# Substitutions in a nanobody against a RelE/ParE family toxin

The target was a bacterial RelE/ParE family toxin from a type II toxin-antitoxin system.

Target sequence: MRIFKTKWFAREASSHGISDDELYQAIQSALQGKVVDLGGGVYKKRLNKNRDRAIILTKSAGYWFYTFLYAKQDMANINHRELMGFRELAKHYANLSEEKTTVLVKSKELVEIYDDSKK

Starting nanobody, numbered sequentially along the chain: EVQLVESGGGVVQPGGSLRLSCAASGFILIASDMSWVRQAPGKGPEWVSSIRMIAGTTMYADSVKGRFTISRDNSKNTLYLQMNSLRPEDTALYYCAKDEDGDGNWYRSSQGTLVTVSS

Predicted complex (target, then binder):
Amino acid sequence: MRIFKTKWFAREASSHGISDDELYQAIQSALQGKVVDLGGGVYKKRLNKNRDRAIILTKSAGYWFYTFLYAKQDMANINHRELMGFRELAKHYANLSEEKTTVLVKSKELVEIYDDSKK
Amino acid sequence: EVQLVESGGGVVQPGGSLRLSCAASGFILIASDMSWVRQAPGKGPEWVSSIRMIAGTTMYADSVKGRFTISRDNSKNTLYLQMNSLRPEDTALYYCAKDEDGDGNWYRSSQGTLVTVSS
Repeated sequence: MRIFKTKWFAREASSHGISDDELYQAIQSALQGKVVDLGGGVYKKRLNKNRDRAIILTKSAGYWFYTFLYAKQDMANINHRELMGFRELAKHYANLSEEKTTVLVKSKELVEIYDDSKK
Repeated sequence: EVQLVESGGGVVQPGGSLRLSCAASGFILIASDMSWVRQAPGKGPEWVSSIRMIAGTTMYADSVKGRFTISRDNSKNTLYLQMNSLRPEDTALYYCAKDEDGDGNWYRSSQGTLVTVSS
């Protein structure tokens, strides 16, 4: 299992005080069904003691990408245009080769926070 | 590494049309705020148009509204600027720009594509 965050998400998570360990634990709970499925490989997950919401994209059961973070007090849900955009991004991630994924990590557009091959 | 390569410039009559392209690599276009910026001879850079990451909301400078259209093709990782009803004052070097970290700094190539509008 591999877990990533976008450059933008990494900045927002830091400002909200959300650690990589919390991001890891949230994926474990999502695998147990504690997640809202928005369709098209797009999920919504509660974080930071239910103060925040993350938009998470999956390529397959083994790859997870944190892409957007918002506070519950600032908005109830992403709008339809945003959801369609996240579904399009999920298609893009689903088609990434391992080589192209490595390029995004090297350019720091993605940050890898978990790779179970390193345990 | 991030690379942006502009093309589609040329010489055109007043009232004519051109379509500029910006091929992006090293990052995912839909996951970034993108802009077109132009620089006329002897002038400073001028913002032309932007497209927001994910939702794709567009914005335009007043001088180009109704004549120019920004768009993206996420499957080709390419940004476009459709320029219609061109005027001599649109003559400039056009380049695309990627927002770096949201503090007003923009990554751009050193090349751009030249648009000349003359009789």

Every structure and binding outcome here was predicted from a modeled interface, and none was measured.

## Design 1: Ile28Thr + Ile54Phe + Asp101Tyr

Binder Ile28 lay against target Leu89, His92, Tyr93 and Leu104, and Ile54 against target Glu82, Gly85 and Phe86. Asp101 made a salt bridge with target Lys7 and a backbone hydrogen bond to Arg11.

Predicted affinity for this variant fell sharply, so the starting design remained the baseline. Thr28 hydrogen-bonded to target His92 but lost Tyr93 and Leu104, while Phe54 reached target Phe68 and Leu89. Tyr101 traded the salt bridge for contacts with target Trp8, Arg11 and Glu12. The lost hydrophobic packing and charge pairing may have outweighed these gains.

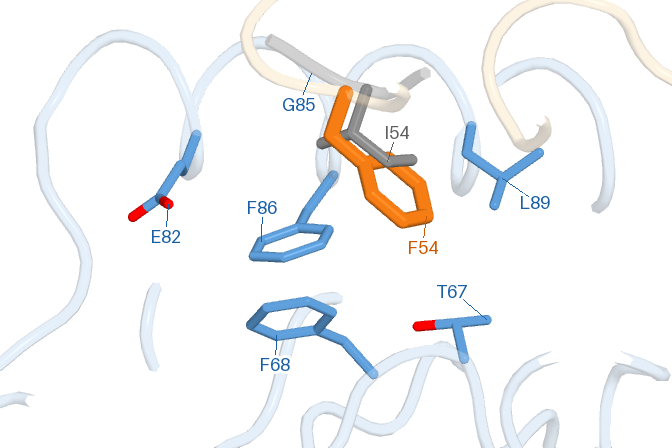
Ile54Phe, with the old side chain gray, the new one orange, and target Thr67, Phe68, Glu82, Gly85, Phe86 and Leu89 blue. Only one of the repeated predictions is pictured each time, with dashes for its possible hydrogen bonds; a bond that most other predictions lack is treated as absent in the text.

## Design 2: Thr57Glu + Glu100Leu

Binder Thr57 grazed target Arg81, and Glu100 formed a salt bridge with target Lys7.

The modeled interface bound about as well as before, and the baseline stayed. Glu57 still only grazed Arg81, despite their opposite charges. Leu100 made a backbone hydrogen bond to Lys7, perhaps offsetting the lost salt bridge.

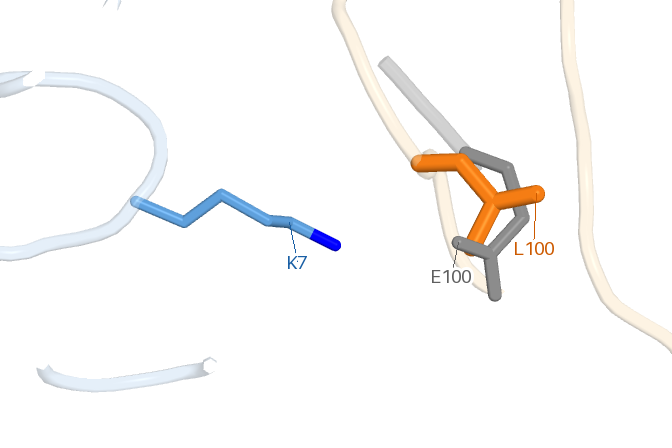
Glu100Leu beside target Lys7.

## Design 3: Ile28Leu + Met53Arg

Binder Ile28 occupied the patch formed by target Leu89, His92, Tyr93 and Leu104, while Met53 rested on target Trp8.

The prediction put this design ahead, and it became the baseline. Leu28 kept only Tyr93, and binder Ile30 lost target Gly85. Arg53 stayed on Trp8 and added a hydrogen bond to the backbone of target Thr67. Arginine can lie along an aromatic ring while donating hydrogen bonds, which may have helped, although neither substitution was tried alone.

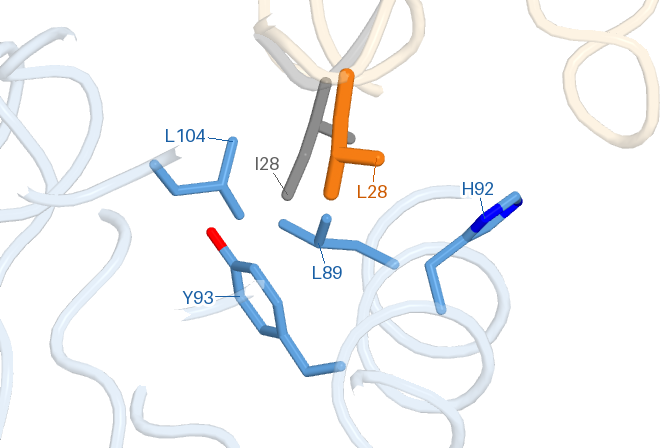
Ile28Leu among target Leu89, His92, Tyr93 and Leu104.

## Design 4: Gly26Leu + Leu28Lys

Binder Gly26 made a backbone hydrogen bond to target Ser107, and Leu28 leaned on target Tyr93.

These substitutions were expected to weaken binding greatly and were dropped. The binder could not be placed reliably, so its new contacts were unknown. Leucine may have crowded the space around the glycine, or lysine's charge may have suited the largely hydrophobic patch poorly.

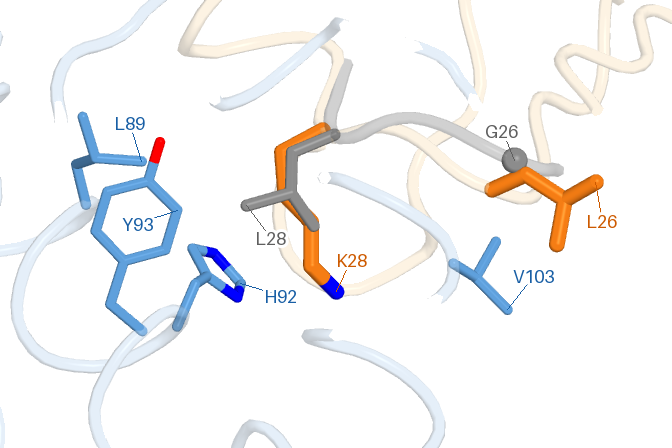
Gly26Leu + Leu28Lys with target Leu89, His92, Tyr93 and Val103.

## Design 5: Arg53Tyr + Ile54Val + Thr57Ser

Binder Arg53 contacted target Trp8 and the Thr67 backbone. Ile54 covered target Glu82, Gly85 and Phe86, and Thr57 brushed target Arg81.

The substitutions made the binder superior in predicted binding, and all three entered the baseline. Tyr53 packed against target Trp8 and Thr67, hydrogen-bonding to Thr6 and the Thr67 backbone. Val54 kept Gly85 and Phe86, and Ser57 remained peripheral. Binder Gly26 lost its bond to target Ser107, and Ala55 its packing against target Arg81. Either tyrosine's added contacts or valine's compact fit against the helix could have driven the gain.

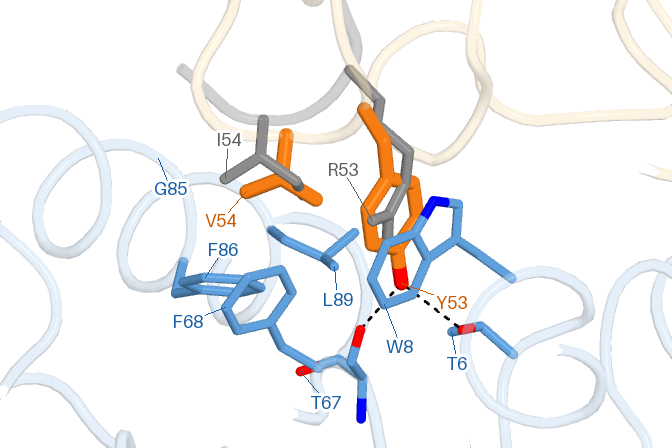
Arg53Tyr + Ile54Val with target Thr6, Trp8, Thr67, Phe68, Gly85, Phe86 and Leu89.

## Design 6: Ala55Gly + Glu100Tyr

Binder Ala55 sat against target Glu82. Glu100 paired with target Lys7, close to the like-charged Glu109.

This binder was predicted to engage the target far less tightly than the baseline and was set aside. Gly55 made a backbone hydrogen bond to target Arg81, but Tyr100 found no lasting partner. Binder Asp33 gained target Trp8 and Arg11, and Tyr53 gained target Phe68, while Leu28 left target Tyr93 and Asn74 lost its hydrogen bond to target Glu88. Such scattered changes suggested that the binder had shifted unfavorably.

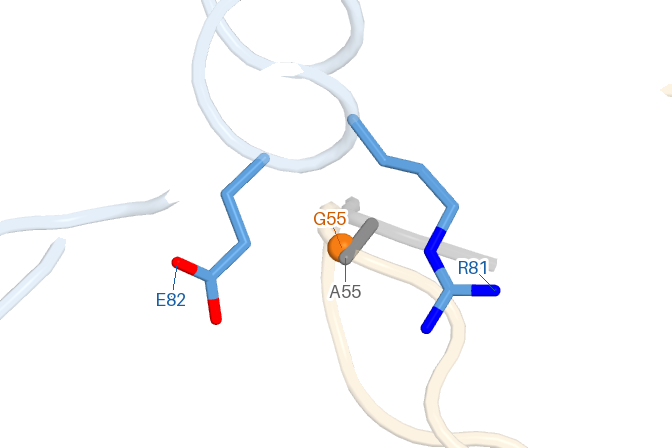
Ala55Gly beside target Arg81 and Glu82.

## Design 7: Leu29Ile + Ala55Gly + Gly102Pro

Binder Leu29 had no stable target contact, Ala55 touched target Glu82, and Gly102 skimmed target Arg11.

By prediction, this design came out far behind the baseline, which was kept. Ile29 and Pro102 held no steady contacts, Gly55 only brushed target Arg81 and Glu82, and binder Glu100 lost its salt bridge. Glycine loosens a backbone and proline restricts it, so either could have disturbed a binding loop.

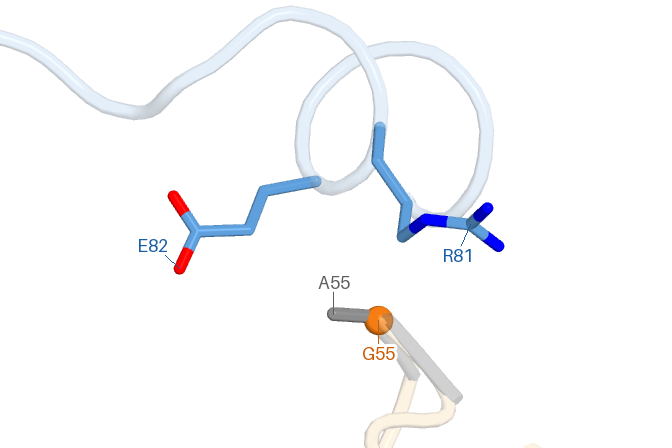
Ala55Gly with target Arg81 and Glu82.

## Design 8: Phe27Asn + Glu100Gly

Binder Phe27 lay against target Glu109, and Glu100 paired with target Lys7.

The pair was expected to weaken binding severely and was discarded. No dependable pose emerged. Since design 2 had tolerated losing the Glu100 salt bridge, the missing aromatic ring or glycine's flexibility seemed the likelier cause.

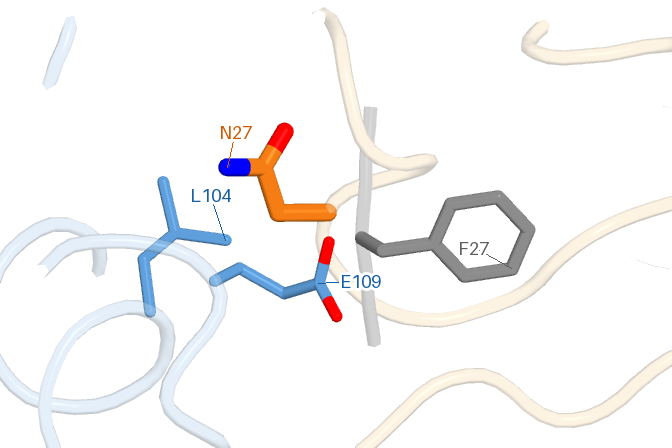
Phe27Asn laid onto the earlier design's pose, with target Leu104 and Glu109.

## Design 9: Tyr53Arg + Val54Ile

Binder Tyr53 contacted target Thr6, Trp8 and Thr67, while Val54 covered target Gly85 and Phe86.

These reversions made the binder inferior in predicted binding, and the baseline held. Arg53 kept only Trp8, while Ile54 regained target Glu82. Binder Gly26 and Ala55 recovered earlier contacts, and Asp99 reached target Trp8. Because Ser57 was unchanged, the loss traced to position 53, position 54 or both.

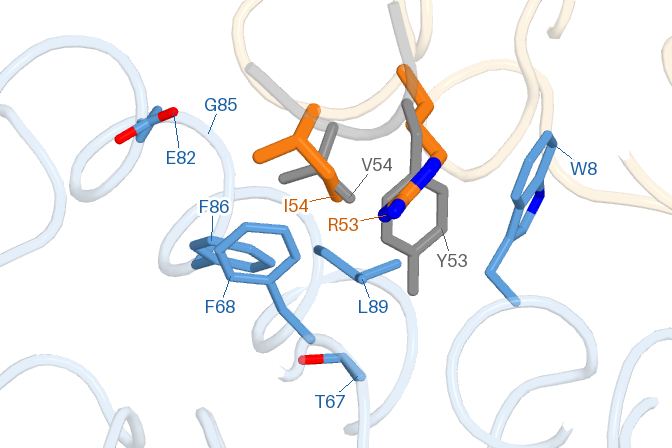
Tyr53Arg + Val54Ile with target Trp8, Thr67, Phe68, Glu82, Gly85, Phe86 and Leu89.

## Design 10: Gly56Gln + Asp99Met + Asp101Tyr

Binder Gly56 lightly touched target Arg81, and Asp99 and Asp101 grazed target Arg11.

Predicted engagement was much looser than the baseline's, and the design was dropped. There was no trustworthy pose to inspect. Removing negative charge near Arg11, or adding bulk at position 56, might have been responsible.

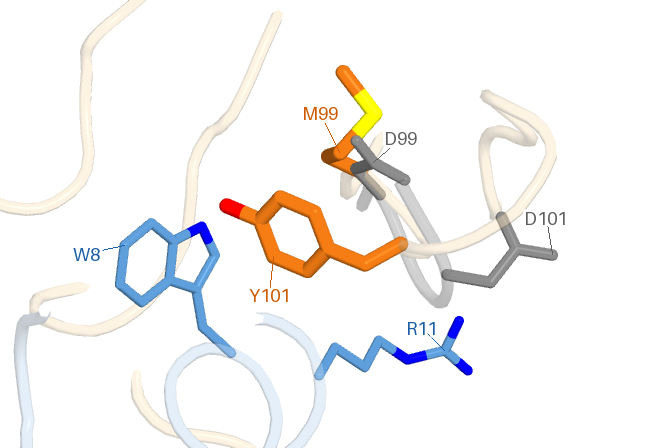
Asp99Met + Asp101Tyr with target Trp8 and Arg11.

## Design 11: Leu28Ile + Tyr53Gly

Binder Leu28 met target Tyr93, and Tyr53 lay among target Thr6, Trp8 and Thr67.

Computed affinity dropped steeply, leaving the baseline in place. The pose was uncertain. Isoleucine had packed well at position 28 in the starting design, so stripping away the side chain that covered Trp8 was the more plausible cause.

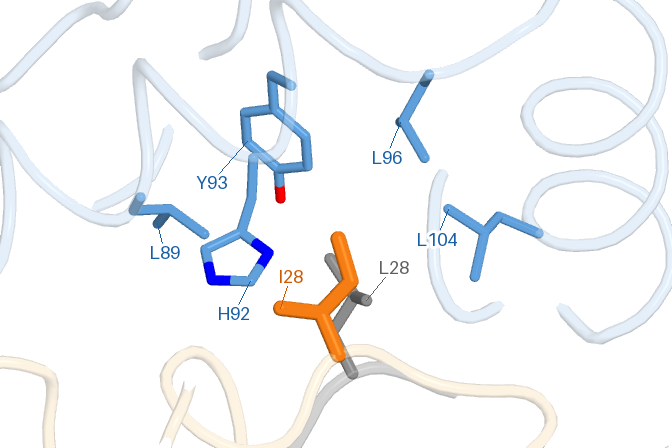
Leu28Ile with target Leu89, His92, Tyr93, Leu96 and Leu104.

## Design 12: Gly26Phe + Tyr53Val + Lys98His

Binder Gly26 skirted target Leu104, Ser107 and Glu109, and Tyr53 contacted target Thr6, Trp8 and Thr67. Lys98 formed a salt bridge with target Glu109.

The interface was predicted to bind far worse, and nothing was carried forward. Without a reliable pose, crowding at 26, shorter reach at 53 and loss of a full positive charge at 98 all remained possible explanations.

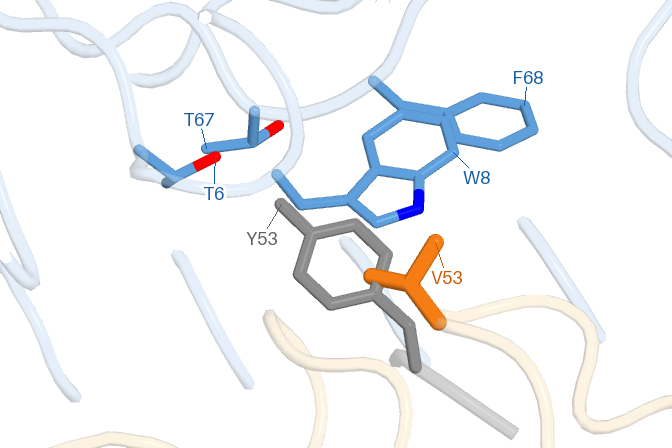
Tyr53Val with target Thr6, Trp8, Thr67 and Phe68.

## Design 13: Asp33Asn + Ala55Gly

Binder Asp33 made glancing contact with target Trp8 and Arg11, and Ala55 rested on target Glu82.

The prediction placed this design far behind the baseline, which stood. Its position on the target was unresolved. Every design containing Ala55Gly had fared badly, suggesting that alanine's methyl group or backbone preference mattered. That substitution never appeared alone, however, and neutralizing Asp33 may also have hurt.

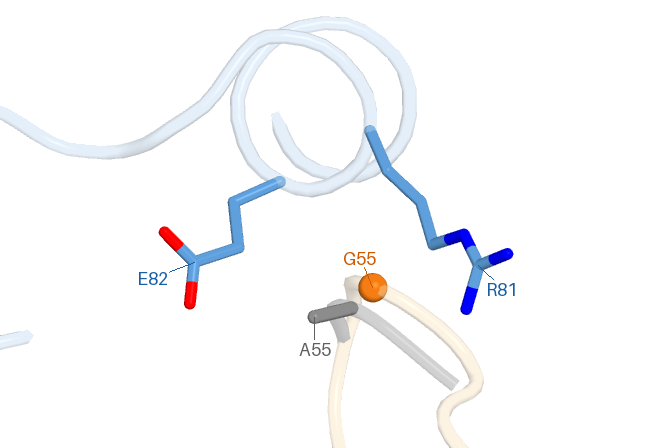
Ala55Gly shown with target Arg81 and Glu82.

## Design 14: Lys98Arg + Gly102Gln

Binder Lys98 paired with target Glu109 near the target's like-charged Lys7, and Gly102 brushed target Arg11.

These substitutions were expected to weaken binding greatly and were not kept. Arg98 preserved both charge relationships, and Gln102 grazed target Trp8, Arg11 and Glu12. Binder Leu28 and Tyr53 even gained target His92 and Phe68, respectively. The contacts did not explain the loss.

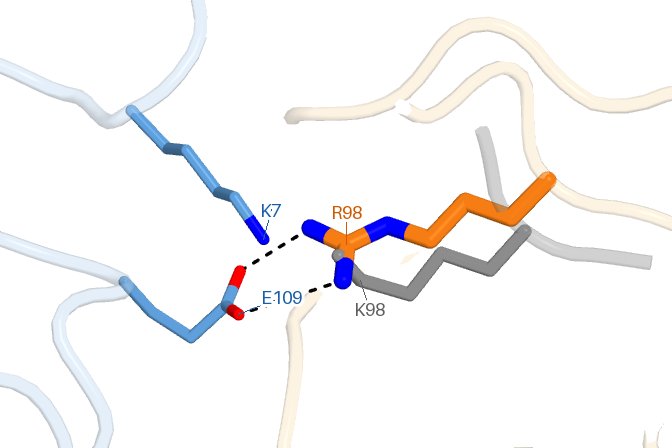
Lys98Arg with target Lys7 and Glu109.

## Design 15: Gly56Ala + Asp99Asn

Binder Gly56 and Asp99 only just reached target Arg81 and Arg11, respectively.

The pair left the binder much inferior in predicted binding, and the baseline stayed. Ala56 still grazed Arg81, while Asn99 had no steady partner. These small contact changes explained little, although glycine's backbone freedom or aspartate's longer-range attraction to Arg11 may have mattered.

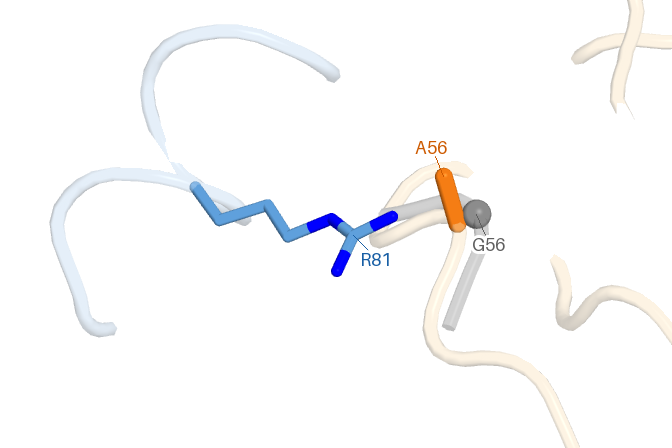
Gly56Ala beside target Arg81.

## Design 16: Ala31Val + Gly56Asp + Glu100Asp

Binder Ala31 skimmed target Leu89 and Tyr93, Gly56 brushed target Arg81, and Glu100 paired with target Lys7.

This binder was computed to hold the target far less tightly and was discarded. No convincing pose was found. Glutamine, alanine and aspartate at position 56 had each accompanied large losses, hinting at a need for glycine, though always alongside other substitutions.

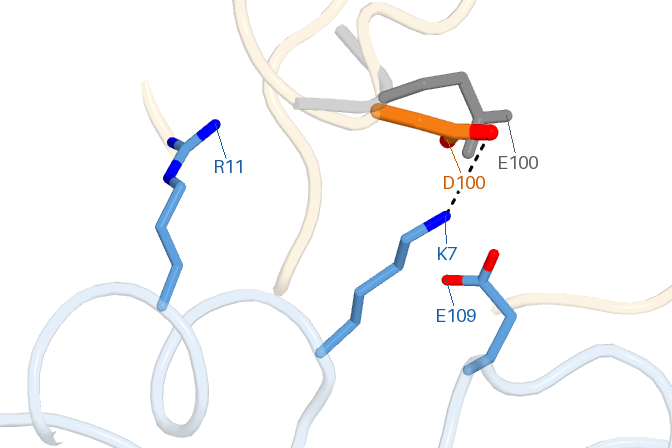
Glu100Asp with target Lys7, Arg11 and Glu109.

## Design 17: Tyr53Arg + Trp106Asn

Binder Tyr53 packed against target Trp8 and Thr67 and hydrogen-bonded to Thr6 and the Thr67 backbone. Binder Trp106 had no persistent target contact.

Predicted affinity rose, and this design became the baseline. Arg53 retained only Trp8, and Asn106 made no steady contact. Elsewhere, binder Gly26 regained its bond to target Ser107, Leu28 reached target Leu104, and Ile30 reached target His92. Tyrosine's hydrogen bonds therefore appeared dispensable. Arg53 had also featured in design 9, so the different outcome pointed to Val54, an indirect effect of Asn106, or both.

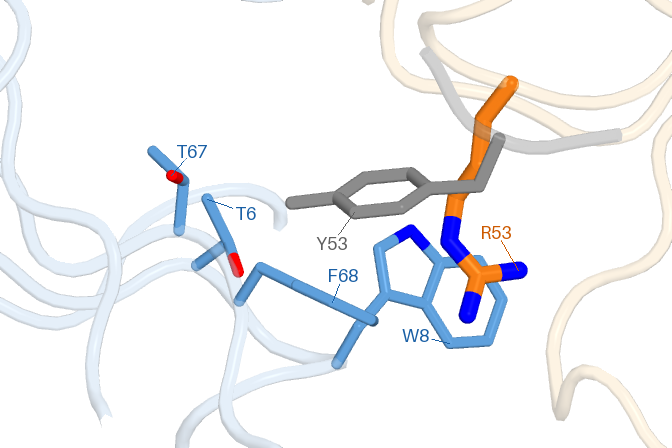
Tyr53Arg with target Thr6, Trp8, Thr67 and Phe68.

## The final design and what the predictions favored

Design 17 was the best overall, with a confidently modeled interface and far better predicted binding than the start. It carried Ile28Leu + Met53Arg + Ile54Val + Thr57Ser + Trp106Asn.

Final sequence: EVQLVESGGGVVQPGGSLRLSCAASGFLLIASDMSWVRQAPGKGPEWVSSIRRVAGSTMYADSVKGRFTISRDNSKNTLYLQMNSLRPEDTALYYCAKDEDGDGNNYRSSQGTLVTVSS

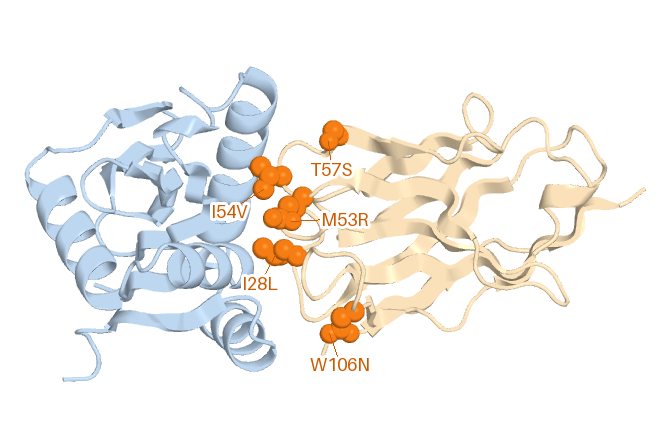
The final complex, with the target pale blue, the binder pale orange, and side chains that differ from the start as orange spheres.

The predictions favored aliphatic side chains against the target's helices: Leu28 on target Tyr93 and Leu104, Ile30 on target Glu88, Leu89 and His92, Val54 on target Gly85 and Phe86, and Ala55 on target Arg81 and Glu82. At binder position 53 they favored a large side chain, arginine or tyrosine, covering target Trp8.

Around this packing, binder Phe27 rested on target Glu109, while Lys98 and Glu100 formed salt bridges with target Glu109 and Lys7, although the latter bridge appeared replaceable. Binder Asn74 hydrogen-bonded to target Glu88. Backbone hydrogen bonds linked binder Gly26, Ala31, Ala55 and Asp101 to target Ser107, Trp8, Arg81 and Arg11, respectively.

The predictions disfavored binders with polar residues at 27 or 28, small ones at 53, glycine at 55, replacements for Lys98 or the glycines at 26, 56 and 102, or fewer aspartates near target Arg11. Because these substitutions always came in combination, each was a suspected liability rather than an isolated cause.